The binder, an antibody Fv, covers a mostly helical, highly charged surface on an immunity protein from a Nocardioides contact-dependent growth inhibition system. All structures and rankings here are computed, and no affinity measurement backs them.

Target sequence: MERARSDMPPTPEKTPALCQFLGAYLHQDWPIEFDDEWAALDRFIEESAELASHLPIEIESALGEHHAESDLRAFLVAQGCNYVPDPDKGGYRGWLTEIARRVEATLARDNRS

Starting Fv: VH: QVQLQESGPGLVKPSETLSLTCAVSGYSIRSFVRLGWIRQPPGKGLEWIGSIYISGRTHYNPSLKSRVTISVDTSKNQFSLKLSSVTAADTAVYYCAGEDDSPFGFSNWGQGTLVTVSS VL: QSVLTQPPSVSAAPGQKVTISCSGSSSNIGSHEVSWYQQLPGTAPKLLIYDDNKRPSGIPDRFSGSKSGTSATLGITGLQTGDEADYYCGTTDYAGNTVFGGGTKLEIK

Co-folded model of the target and the binder:
């Protein structure tokens, strides 16, 4: 009996939070489930706060390793991303930077409560 | 009240490392979404040096290349700047600043400290 | 040269109004929120406007901000001699860099 899916690692060790967010929340049917990409992020933070808290560092690493927009797109699509950022609003780099900032704002507010 | 206060040597020799500390009182450093260093040469405008975020993520001004290190000591409620290989061009008033949970603004500033790099 | 362009100076009489412009690009003002800072002589900058048009607690409503496309504007009405200061716009570009304008000196005649 073959076990095709068990032979493939489910998450890269460097970006497990990003892989989970992109693959499970921004999957091919994401517009049916979420009004926009920020609703998807909010749901991820709500459902997996500890994992989501790693997004800023994972994003810092990804942006450091992938400089061109085409390299970022290929990397993120390989992680399961079906969201396409507006290239006039900073493309993938701008979008990832905003994700990090939104998670960081949540962390700061949580420390006040 | 929330206060930020810079400290460190006011005179640094060329080629040495400028080292400053910002002490935060009246507020937990972990409540800022980001912490930054900004400088202002005498008679000139503001120049962002770099930031460190609550997540530990750092982002530095590309014009300063790899000369910048910003770090946090949460146990002391402090964060710091190291700027290596200084020259006279690094003479400035240095400010530490913090961004509260508001988007995109340094809401809290230290009083600033003059650092002179003597040639 | 500053990434964000501001006039070097503006002047007006007490009680009048002024506007201070801040011109950027789609990669900064066009993509991110603008903040404004007041720097009184010999003091640290103080946040005056954030999120394009919002005032922190304690900033009077005669200070206002707006943004259109890739430009931002600070408005000050009812000018007082205590408003004499340098004014800076700031924002973040899409690479995550914080950028400031070159500053505008406001002189009250």
């Amino acid at each position: 009996m073959e076990r095709a899916r068990s032979d493939m690692p489910p998450t890269p060790e460097k970006t497990p939070a990003l892989c989970q967010f992109l693959g499970a929340y921004l999957h091919q049917d994401w517009p049916i489930e979420f009004d926009d990409e920020w609703a998807a992020l909010d749901r991820f933070i709500e459902e997996s706060a500890e994992l989501a808290s790693h997004l800023p560092i994972e994003i810092e690493s990804a942006l450091g390793e992938h400089h061109a927009e085409s390299d970022l797109r290929a990397f993120l699509v390989a992680q399961g991303c079906n969201y396409v950022p507006d290239p006039d609003k900073g493309g993938y780099r701008g979008w990832l930077t905003e994700i990090a900032r939104r998670v960081e704002a949540t962390l700061a507010r949580d420390n006040r409560s | 009240q929330v206060q930020l206060q810079e400290s460190g040597p006011g005179l640094v020799k060329p080629s040495e490392t400028l080292s400053l500390t910002c002490a935060v009182s009246g507020y937990s450093i972990r409540s800022f979404v980001r912490l930054g260093w900004i400088r202002q040469p005498p008679g000139k405008g503001l120049e962002w040096i770099g930031s460190i975020y609550i997540s530990g993520r750092t982002h530095y001004n590309p014009s300063l290349k790899s000369r910048v290190t910003i770090s946090v000591d949460t146990s002391k409620n402090q964060f710091s700047l190291k700027l290596s290989s200084v020259t006279a061009a690094d003479t400035a008033v240095y400010y530490c600043a913090g961004e509260d949970d508001s988007p995109f603004g340094f809401s809290n500033w230290g009083q600033g400290t003059l650092v002179t790099v003597s040639s | 040269q500053s990434v964000l362009t501001q006039p070097p100076s503006v002047s007006a009489a007490p009680g009048q109004k002024v506007t201070i412009s801040c011109s950027g690009s789609s990669s900064n003002i066009g993509s991110h929120e603008v903040s404004w800072y007041q720097q009184l002589p010999g003091t640290a900058p103080k946040l005056l406007i954030y999120d394009d048009n919002k005032r922190p607690s304690g900033i009077p409503d005669r200070f206002s901000g707006s943004k259109s496309g890739t430009s931002a504007t600070l408005g000050i009405t009812g000018l007082q001699t205590g408003d004499e200061a340098d004014y800076y716009c700031g924002t973040t570009d899409y690479a995550g860099n914080t950028v400031f304008g070159g500053g505008t000196k406001l002189e009250i005649k």

Numbering runs sequentially along each chain rather than by an antibody scheme. Binder residues carry VH or VL, and all others belong to the target. At the start, CDR-H1 meets Asn111 and Arg112, while CDR-H2 spans Pro56, Glu60 and the helix around Glu104. CDR-H3 reaches Arg101 and Arg112, and CDR-L3 rests against Gly90. Each step alters the parent sequence, meaning the best design so far.

## Step 1

VH S55D/G56A with VL G30I ranks far lower than the parent sequence. VH Ser55 lies against Pro56 and hydrogen-bonds to Glu104, whereas VH Gly56 only grazes Ile57 and VL Gly30 has no steady partner. The variant cannot be placed reliably, so its contacts are unknown. An aspartate beside Glu104 could plausibly turn a hydrogen bond into repulsion.

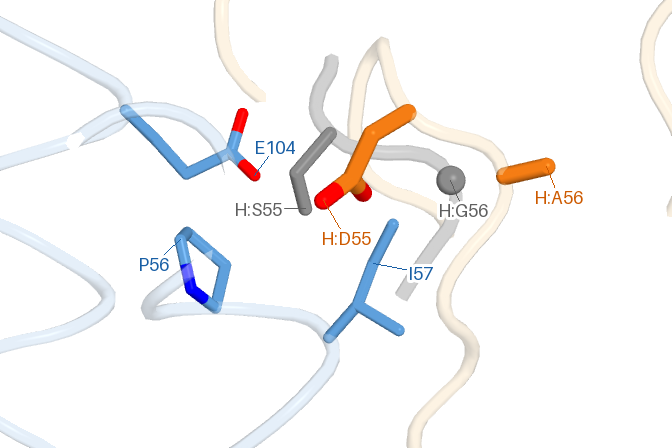
VH S55D/G56A near Pro56, Ile57 and Glu104, with old side chains gray, new ones orange and target residues blue. In every panel, a dashed line is a polar contact in that particular model; the text goes by what most predictions agree on, which may be fewer bonds.

## Step 2

VH I54G with VL N97L is strongly disfavored by the calculation. In the parent sequence, VH Ile54 sits against Glu104, Leu107 and Ala108, and VL Asn97 makes no lasting contact. No dependable binding mode emerges. Glycine leaves no side chain to cover that stretch of helix, which may account for the loss.

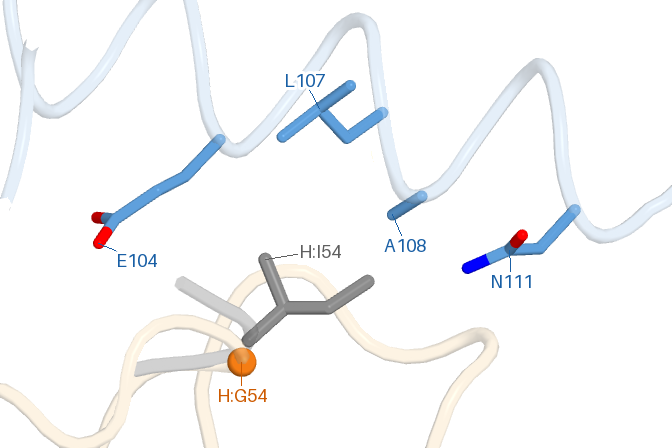
VH I54G beside Glu104, Leu107, Ala108 and Asn111.

## Step 3

With VH Y53L/I54V, the modelled interaction gets much weaker. Both original residues lean on Glu104, and VH Ile54 extends to Leu107 and Ala108. The replacements are hydrophobic but smaller, so they may cover the helix less well, though the complex is too uncertain to show this.

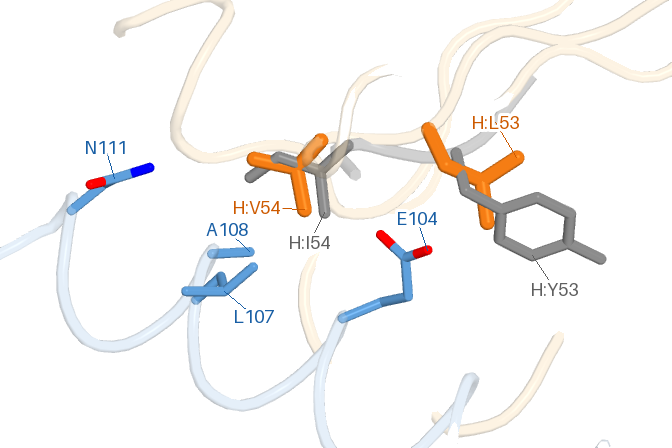
VH Y53L/I54V with Glu104, Leu107, Ala108 and Asn111.

## Step 4

VH I54R/S55Y/T58R also ranks far lower. The swaps put bulky residues where VH Ile54 and VH Ser55 fit against the Glu104 helix, and replace VH Thr58, which hydrogen-bonds to Glu60. The model finds no convincing placement. Arginine might seem suited to nearby glutamates, but crowding could outweigh that attraction.

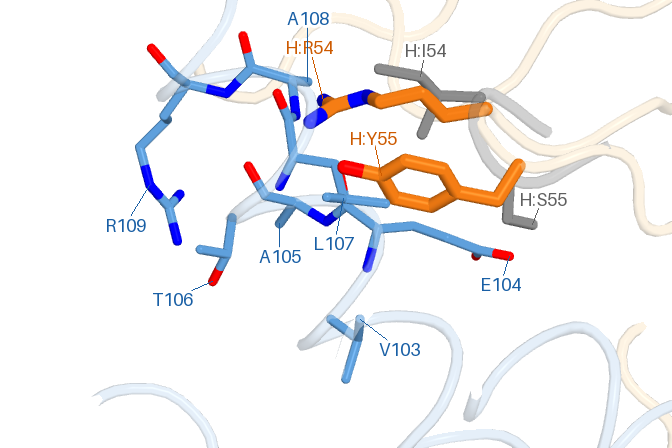
VH I54R/S55Y laid onto the parent's pose, along the helix from Val103 to Arg109.

## Step 5

The swaps VH R57F/D100E make the modelled interaction much weaker. VH Arg57 forms a salt bridge with Glu104 and touches Pro56, Glu60 and Ala100, while VH Asp100 pairs with Arg112. The variant's position is unresolved. Glutamate at least preserves the charge at VH 100, so the likelier culprit is phenylalanine, which offers no charge to an acidic patch.

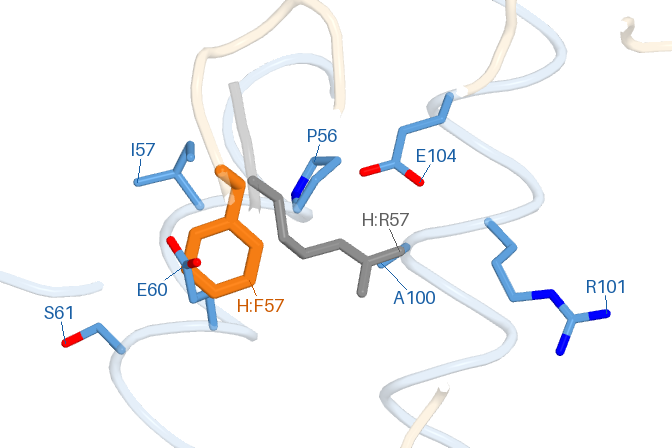
VH R57F laid onto the parent's pose, near Pro56, Glu60, Ala100 and Glu104.

## Step 6

VH R30M/S31P with VL G96R ranks far lower. VH Met30 and VH Pro31 retain the backbone hydrogen bonds to Asn111 and Arg112, and VL Arg96 presses against Thr97, which the glycine hardly reached. Glu60 gains a salt bridge from VH Arg57 and a hydrogen bond from VH His59, but loses its backbone bond with VH Thr58. The hydrogen bond from VH Tyr27 to Arg112 also disappears. This mixed exchange does not explain so large a drop.

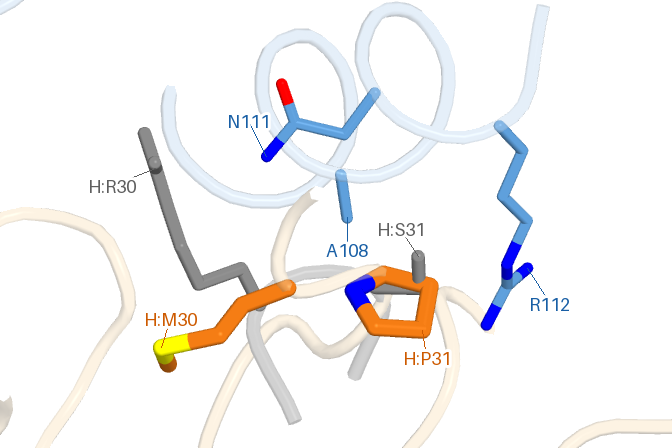
VH R30M/S31P next to Ala108, Asn111 and Arg112.

## Step 7

The calculation strongly disfavors VH I54V/S55V, and no trustworthy complex results. Valine shortens the side chain facing Leu107 and Ala108, and at VH 55 it removes the hydroxyl that bonds to Glu104. Leaving that carboxylate against a nonpolar group is a plausible cost.

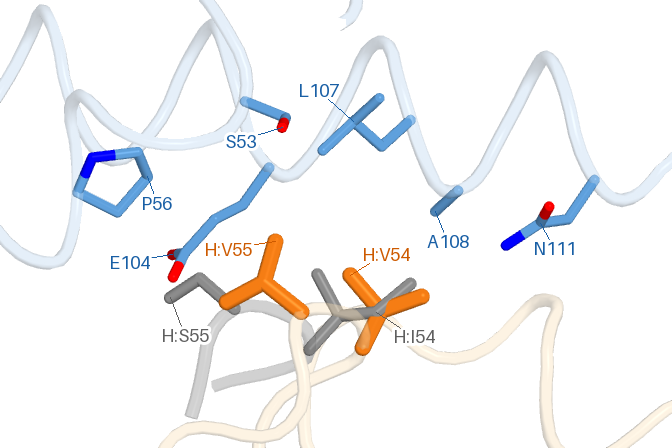
VH I54V/S55V near Pro56, Glu104, Leu107 and Ala108.

## Step 8

VH I54G with VL H32D/N97L ranks far below the parent sequence. This repeats step 2 and adds an acid at VL 32, where histidine brushes Arg101. The binding mode again stays undefined, so any attraction to Arg101 is evidently too little to rescue the other swaps.

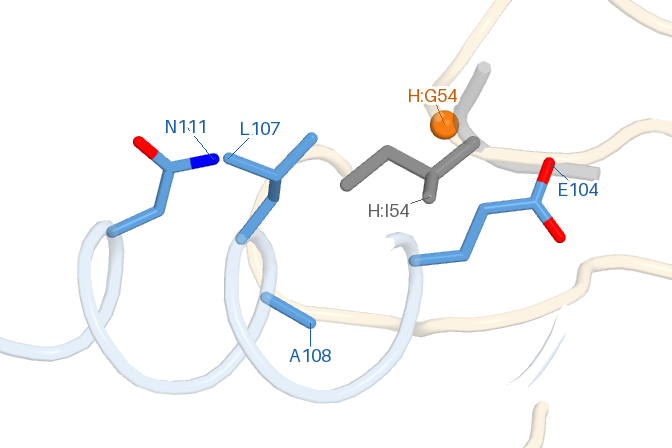
VH I54G facing Glu104, Leu107, Ala108 and Asn111.

## Step 9

For VH I54G with VL H32D/E33Y, the modelled interaction is much weaker, with no reliable placement. VL His32 and VL Glu33 only skim Arg101 in the parent sequence. VL Asn97 is intact this time, leaving the lost VH Ile54 side chain as the common suspect in steps 2, 8 and 9, although it is never tested alone.

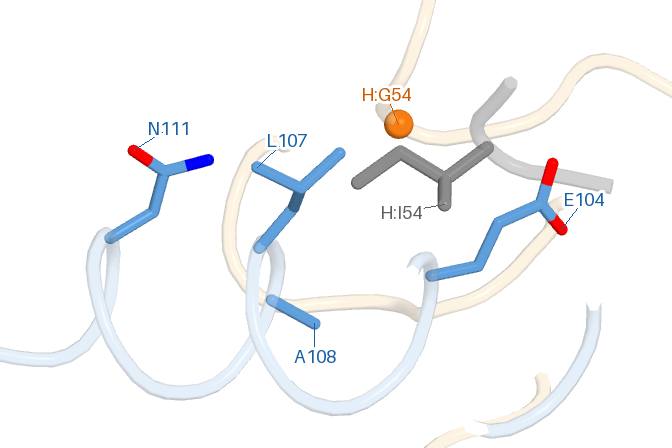
VH I54G and the helix bearing Glu104, Leu107, Ala108 and Asn111.

## Step 10

VH S55V/R57L is heavily disfavored by the calculation. The pair removes both the hydrogen bond from VH Ser55 and the salt bridge from VH Arg57 to Glu104. The model cannot settle on a complex, consistent with that glutamate needing polar partners.

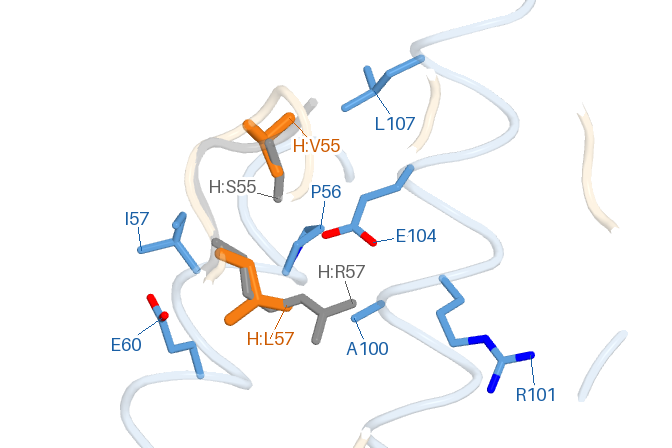
VH S55V/R57L laid onto the parent's pose, near Pro56, Glu60, Ala100 and Glu104.

## Step 11

VH S31N/Y53D ranks far lower and yields no credible pose. VH Ser31 sits against Arg112 with a backbone hydrogen bond, and VH Tyr53 rests on Glu104. Asparagine could keep a backbone bond, so suspicion falls more on trading the aromatic ring for a negative charge beside Glu104. The starting design remains the parent sequence.

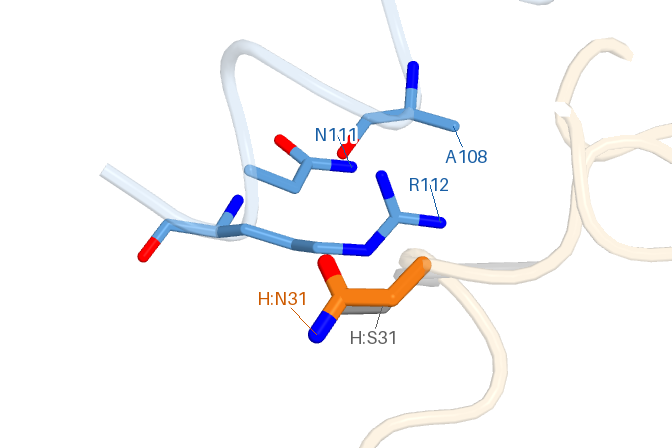
VH S31N laid onto the parent's pose, beside Ala108, Asn111 and Arg112.

## Step 12

VH I54N/F104R with VL S31A ranks higher and becomes the parent sequence. VH Asn54 stays against Glu104 and Leu107, giving up Ala108 but adding a hydrogen bond to the Glu104 backbone. VH Arg104 lies along Arg101 as the phenylalanine did and forms a salt bridge with Glu98, at the price of bringing two positive charges close. VL Ala31 grazes Gly90 rather than Asp88 and Lys89.

Elsewhere, VH Val33 reaches Arg101 and VH Arg57 gains a salt bridge to Glu60, while VH Thr58 loses its backbone bond to Glu60 and VH Asp101 its close fit against Arg112. The new polar links probably help, but no single swap can take the credit.

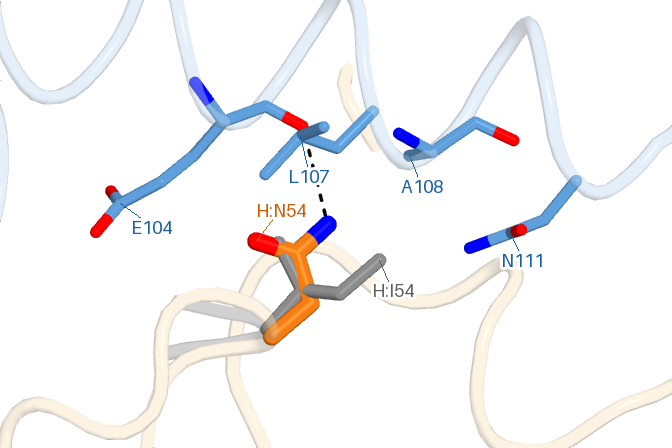
VH I54N against Glu104, Leu107, Ala108 and Asn111.

## Step 13

With VH T58I and VL H32F/Y94I, the modelled interaction gets stronger, and all three swaps carry forward. VL Phe32 settles onto Gly94 and Thr97, where the histidine had no steady contact. Glycine leaves the helix surface open, which may suit a flat ring. VL Ile94 keeps the tyrosine's contact with Arg93. VH Thr58 scarcely touches Glu60 by now, so little seems lost when isoleucine makes no contact.

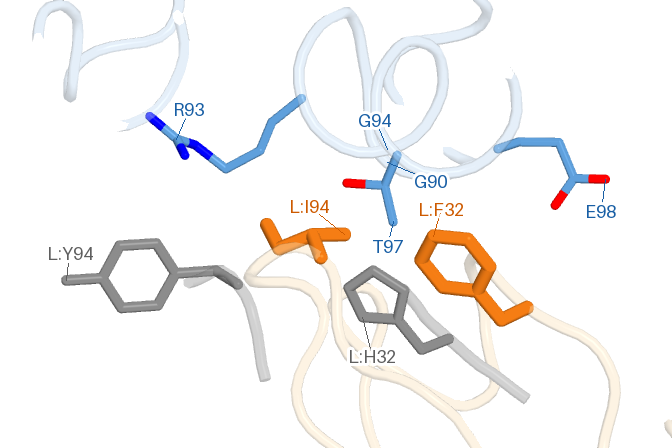
VL H32F/Y94I near Gly90, Arg93, Gly94, Thr97 and Glu98.

## Step 14

VH G56L with VL G30S/G96Y ranks far lower than this new parent sequence. VL Tyr96 extends the glycine's faint touch on Thr97 into contact with both Leu63 and Thr97. VH Leu56 loses a marginal contact with Ile57, and VL Ser30 still just brushes Asp88 and Lys89.

CDR-H2 rearranges, gaining hydrogen bonds to Glu104 and Asn111, but VH Asn54 loses its fit against Glu104 and its bond to that residue's backbone, and VH Ser55 leaves Pro56. Replacing glycines may distort the loops enough to outweigh the added contacts.

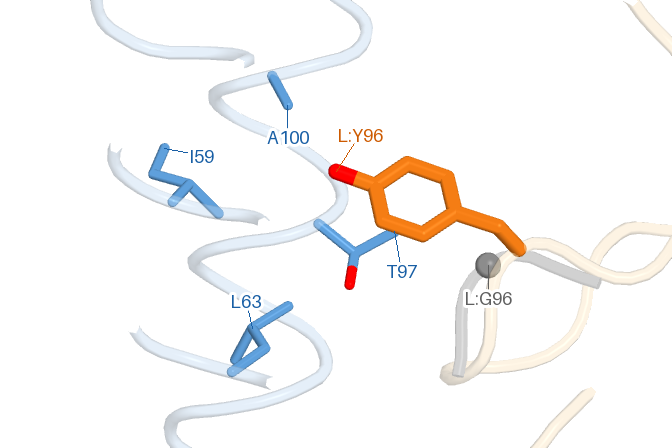
VL G96Y among Ile59, Leu63, Thr97 and Ala100.

## Step 15

VH R30N/S31D/N54G makes the modelled interaction much weaker. VH Arg30 holds Asn111 through hydrogen bonds and close contact, but asparagine hardly reaches it. VH Asp31 keeps the serine's contacts with Arg112 without adding a salt bridge. VH Gly54 loses the hydrogen bond and Leu107, and merely skims Glu104.

VH Ser55 also lifts off Pro56 and Glu104, and VH Arg57 loses its salt bridge to Glu60. New contacts from VL Phe32 and VL Thr92 to Arg101 apparently cannot offset this loosening.

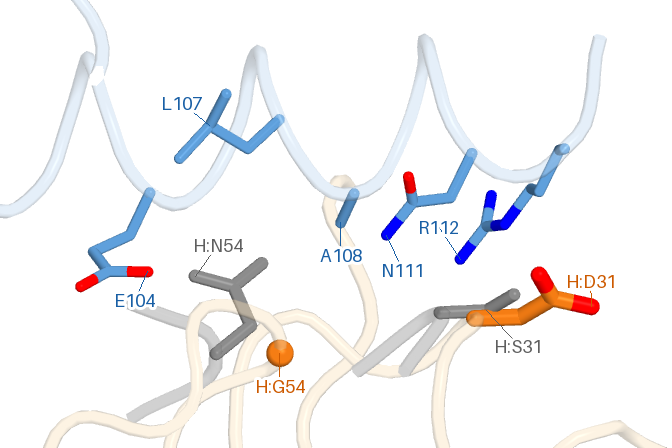
VH S31D/N54G with Glu104, Leu107, Ala108, Asn111 and Arg112.

## Step 16

VH H59L with VL E33P is favored by the calculation and is kept. Neither new residue contacts the target steadily. Glu60 loses its hydrogen bond and contact with VH His59, along with its ties to VH Arg57. However, proline removes the negative charge of VL Glu33 near Glu98, and VH Arg104 no longer sits close to the like-charged Arg102. VH Asp101 gains a backbone hydrogen bond to Arg101, and VL Ile94 reaches Gly90. Relief of repulsion may explain the gain.

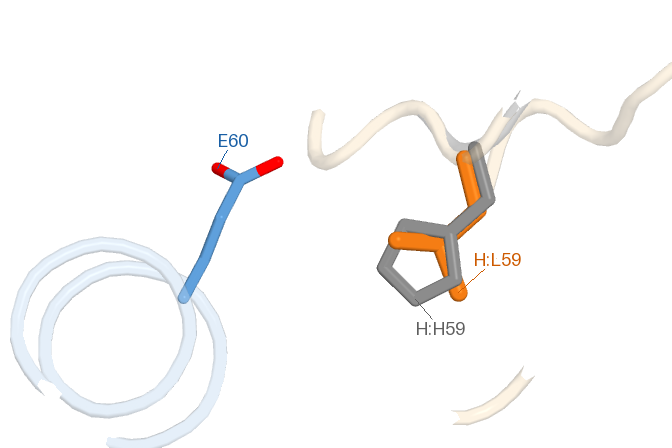
VH H59L beside Glu60.

## The resulting design

The best design is that of step 16, carrying VH I54N/T58I/H59L/F104R and VL S31A/H32F/E33P/Y94I. It ranks far higher than the start, and its interface is predicted with confidence.

Final Fv: VH: QVQLQESGPGLVKPSETLSLTCAVSGYSIRSFVRLGWIRQPPGKGLEWIGSIYNSGRILYNPSLKSRVTISVDTSKNQFSLKLSSVTAADTAVYYCAGEDDSPRGFSNWGQGTLVTVSS VL: QSVLTQPPSVSAAPGQKVTISCSGSSSNIGAFPVSWYQQLPGTAPKLLIYDDNKRPSGIPDRFSGSKSGTSATLGITGLQTGDEADYYCGTTDIAGNTVFGGGTKLEIK

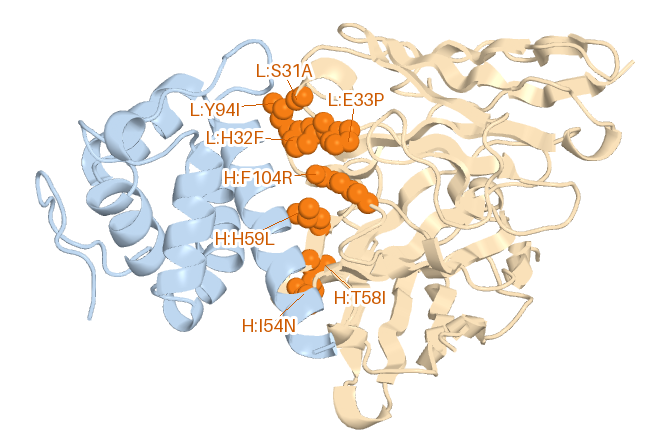
The final complex, with the target pale blue, the binder pale orange and side chains that differ from the start as orange spheres.

## What the predictions favor

The predictions favor a close, polar fit around Glu104: an aromatic ring at VH 53, a small hydrogen-bond donor at VH 55 and arginine at VH 57. At VH 54, the favored design has asparagine, which both covers the helix and bonds to its backbone.

CDR-H3 matches the helix's charges. VH Glu99 pairs with Arg101, VH Asp100 with Arg112, VH Asp101 with Arg109 and Arg112, and VH Arg104 with Glu98. VH Arg30 and VH Ser31 hold Asn111 and Arg112 through backbone bonds. Nonpolar side chains suit VH 33, against Arg101, Glu104 and Ala105, and also VL 31, 32 and 94, across the surface from Lys89 to Thr97. Contact with Glu60 appears dispensable.

The calculations argue against acids beside Glu104 or Glu98, nonpolar replacements for VH Ser55 or VH Arg57, and glycine, valine or arginine at VH 54. Replacing the glycines at VH 56, VL 30 or VL 96 also occurs only in lower-ranked designs. Because every step combines swaps, these preferences for individual positions remain inferences.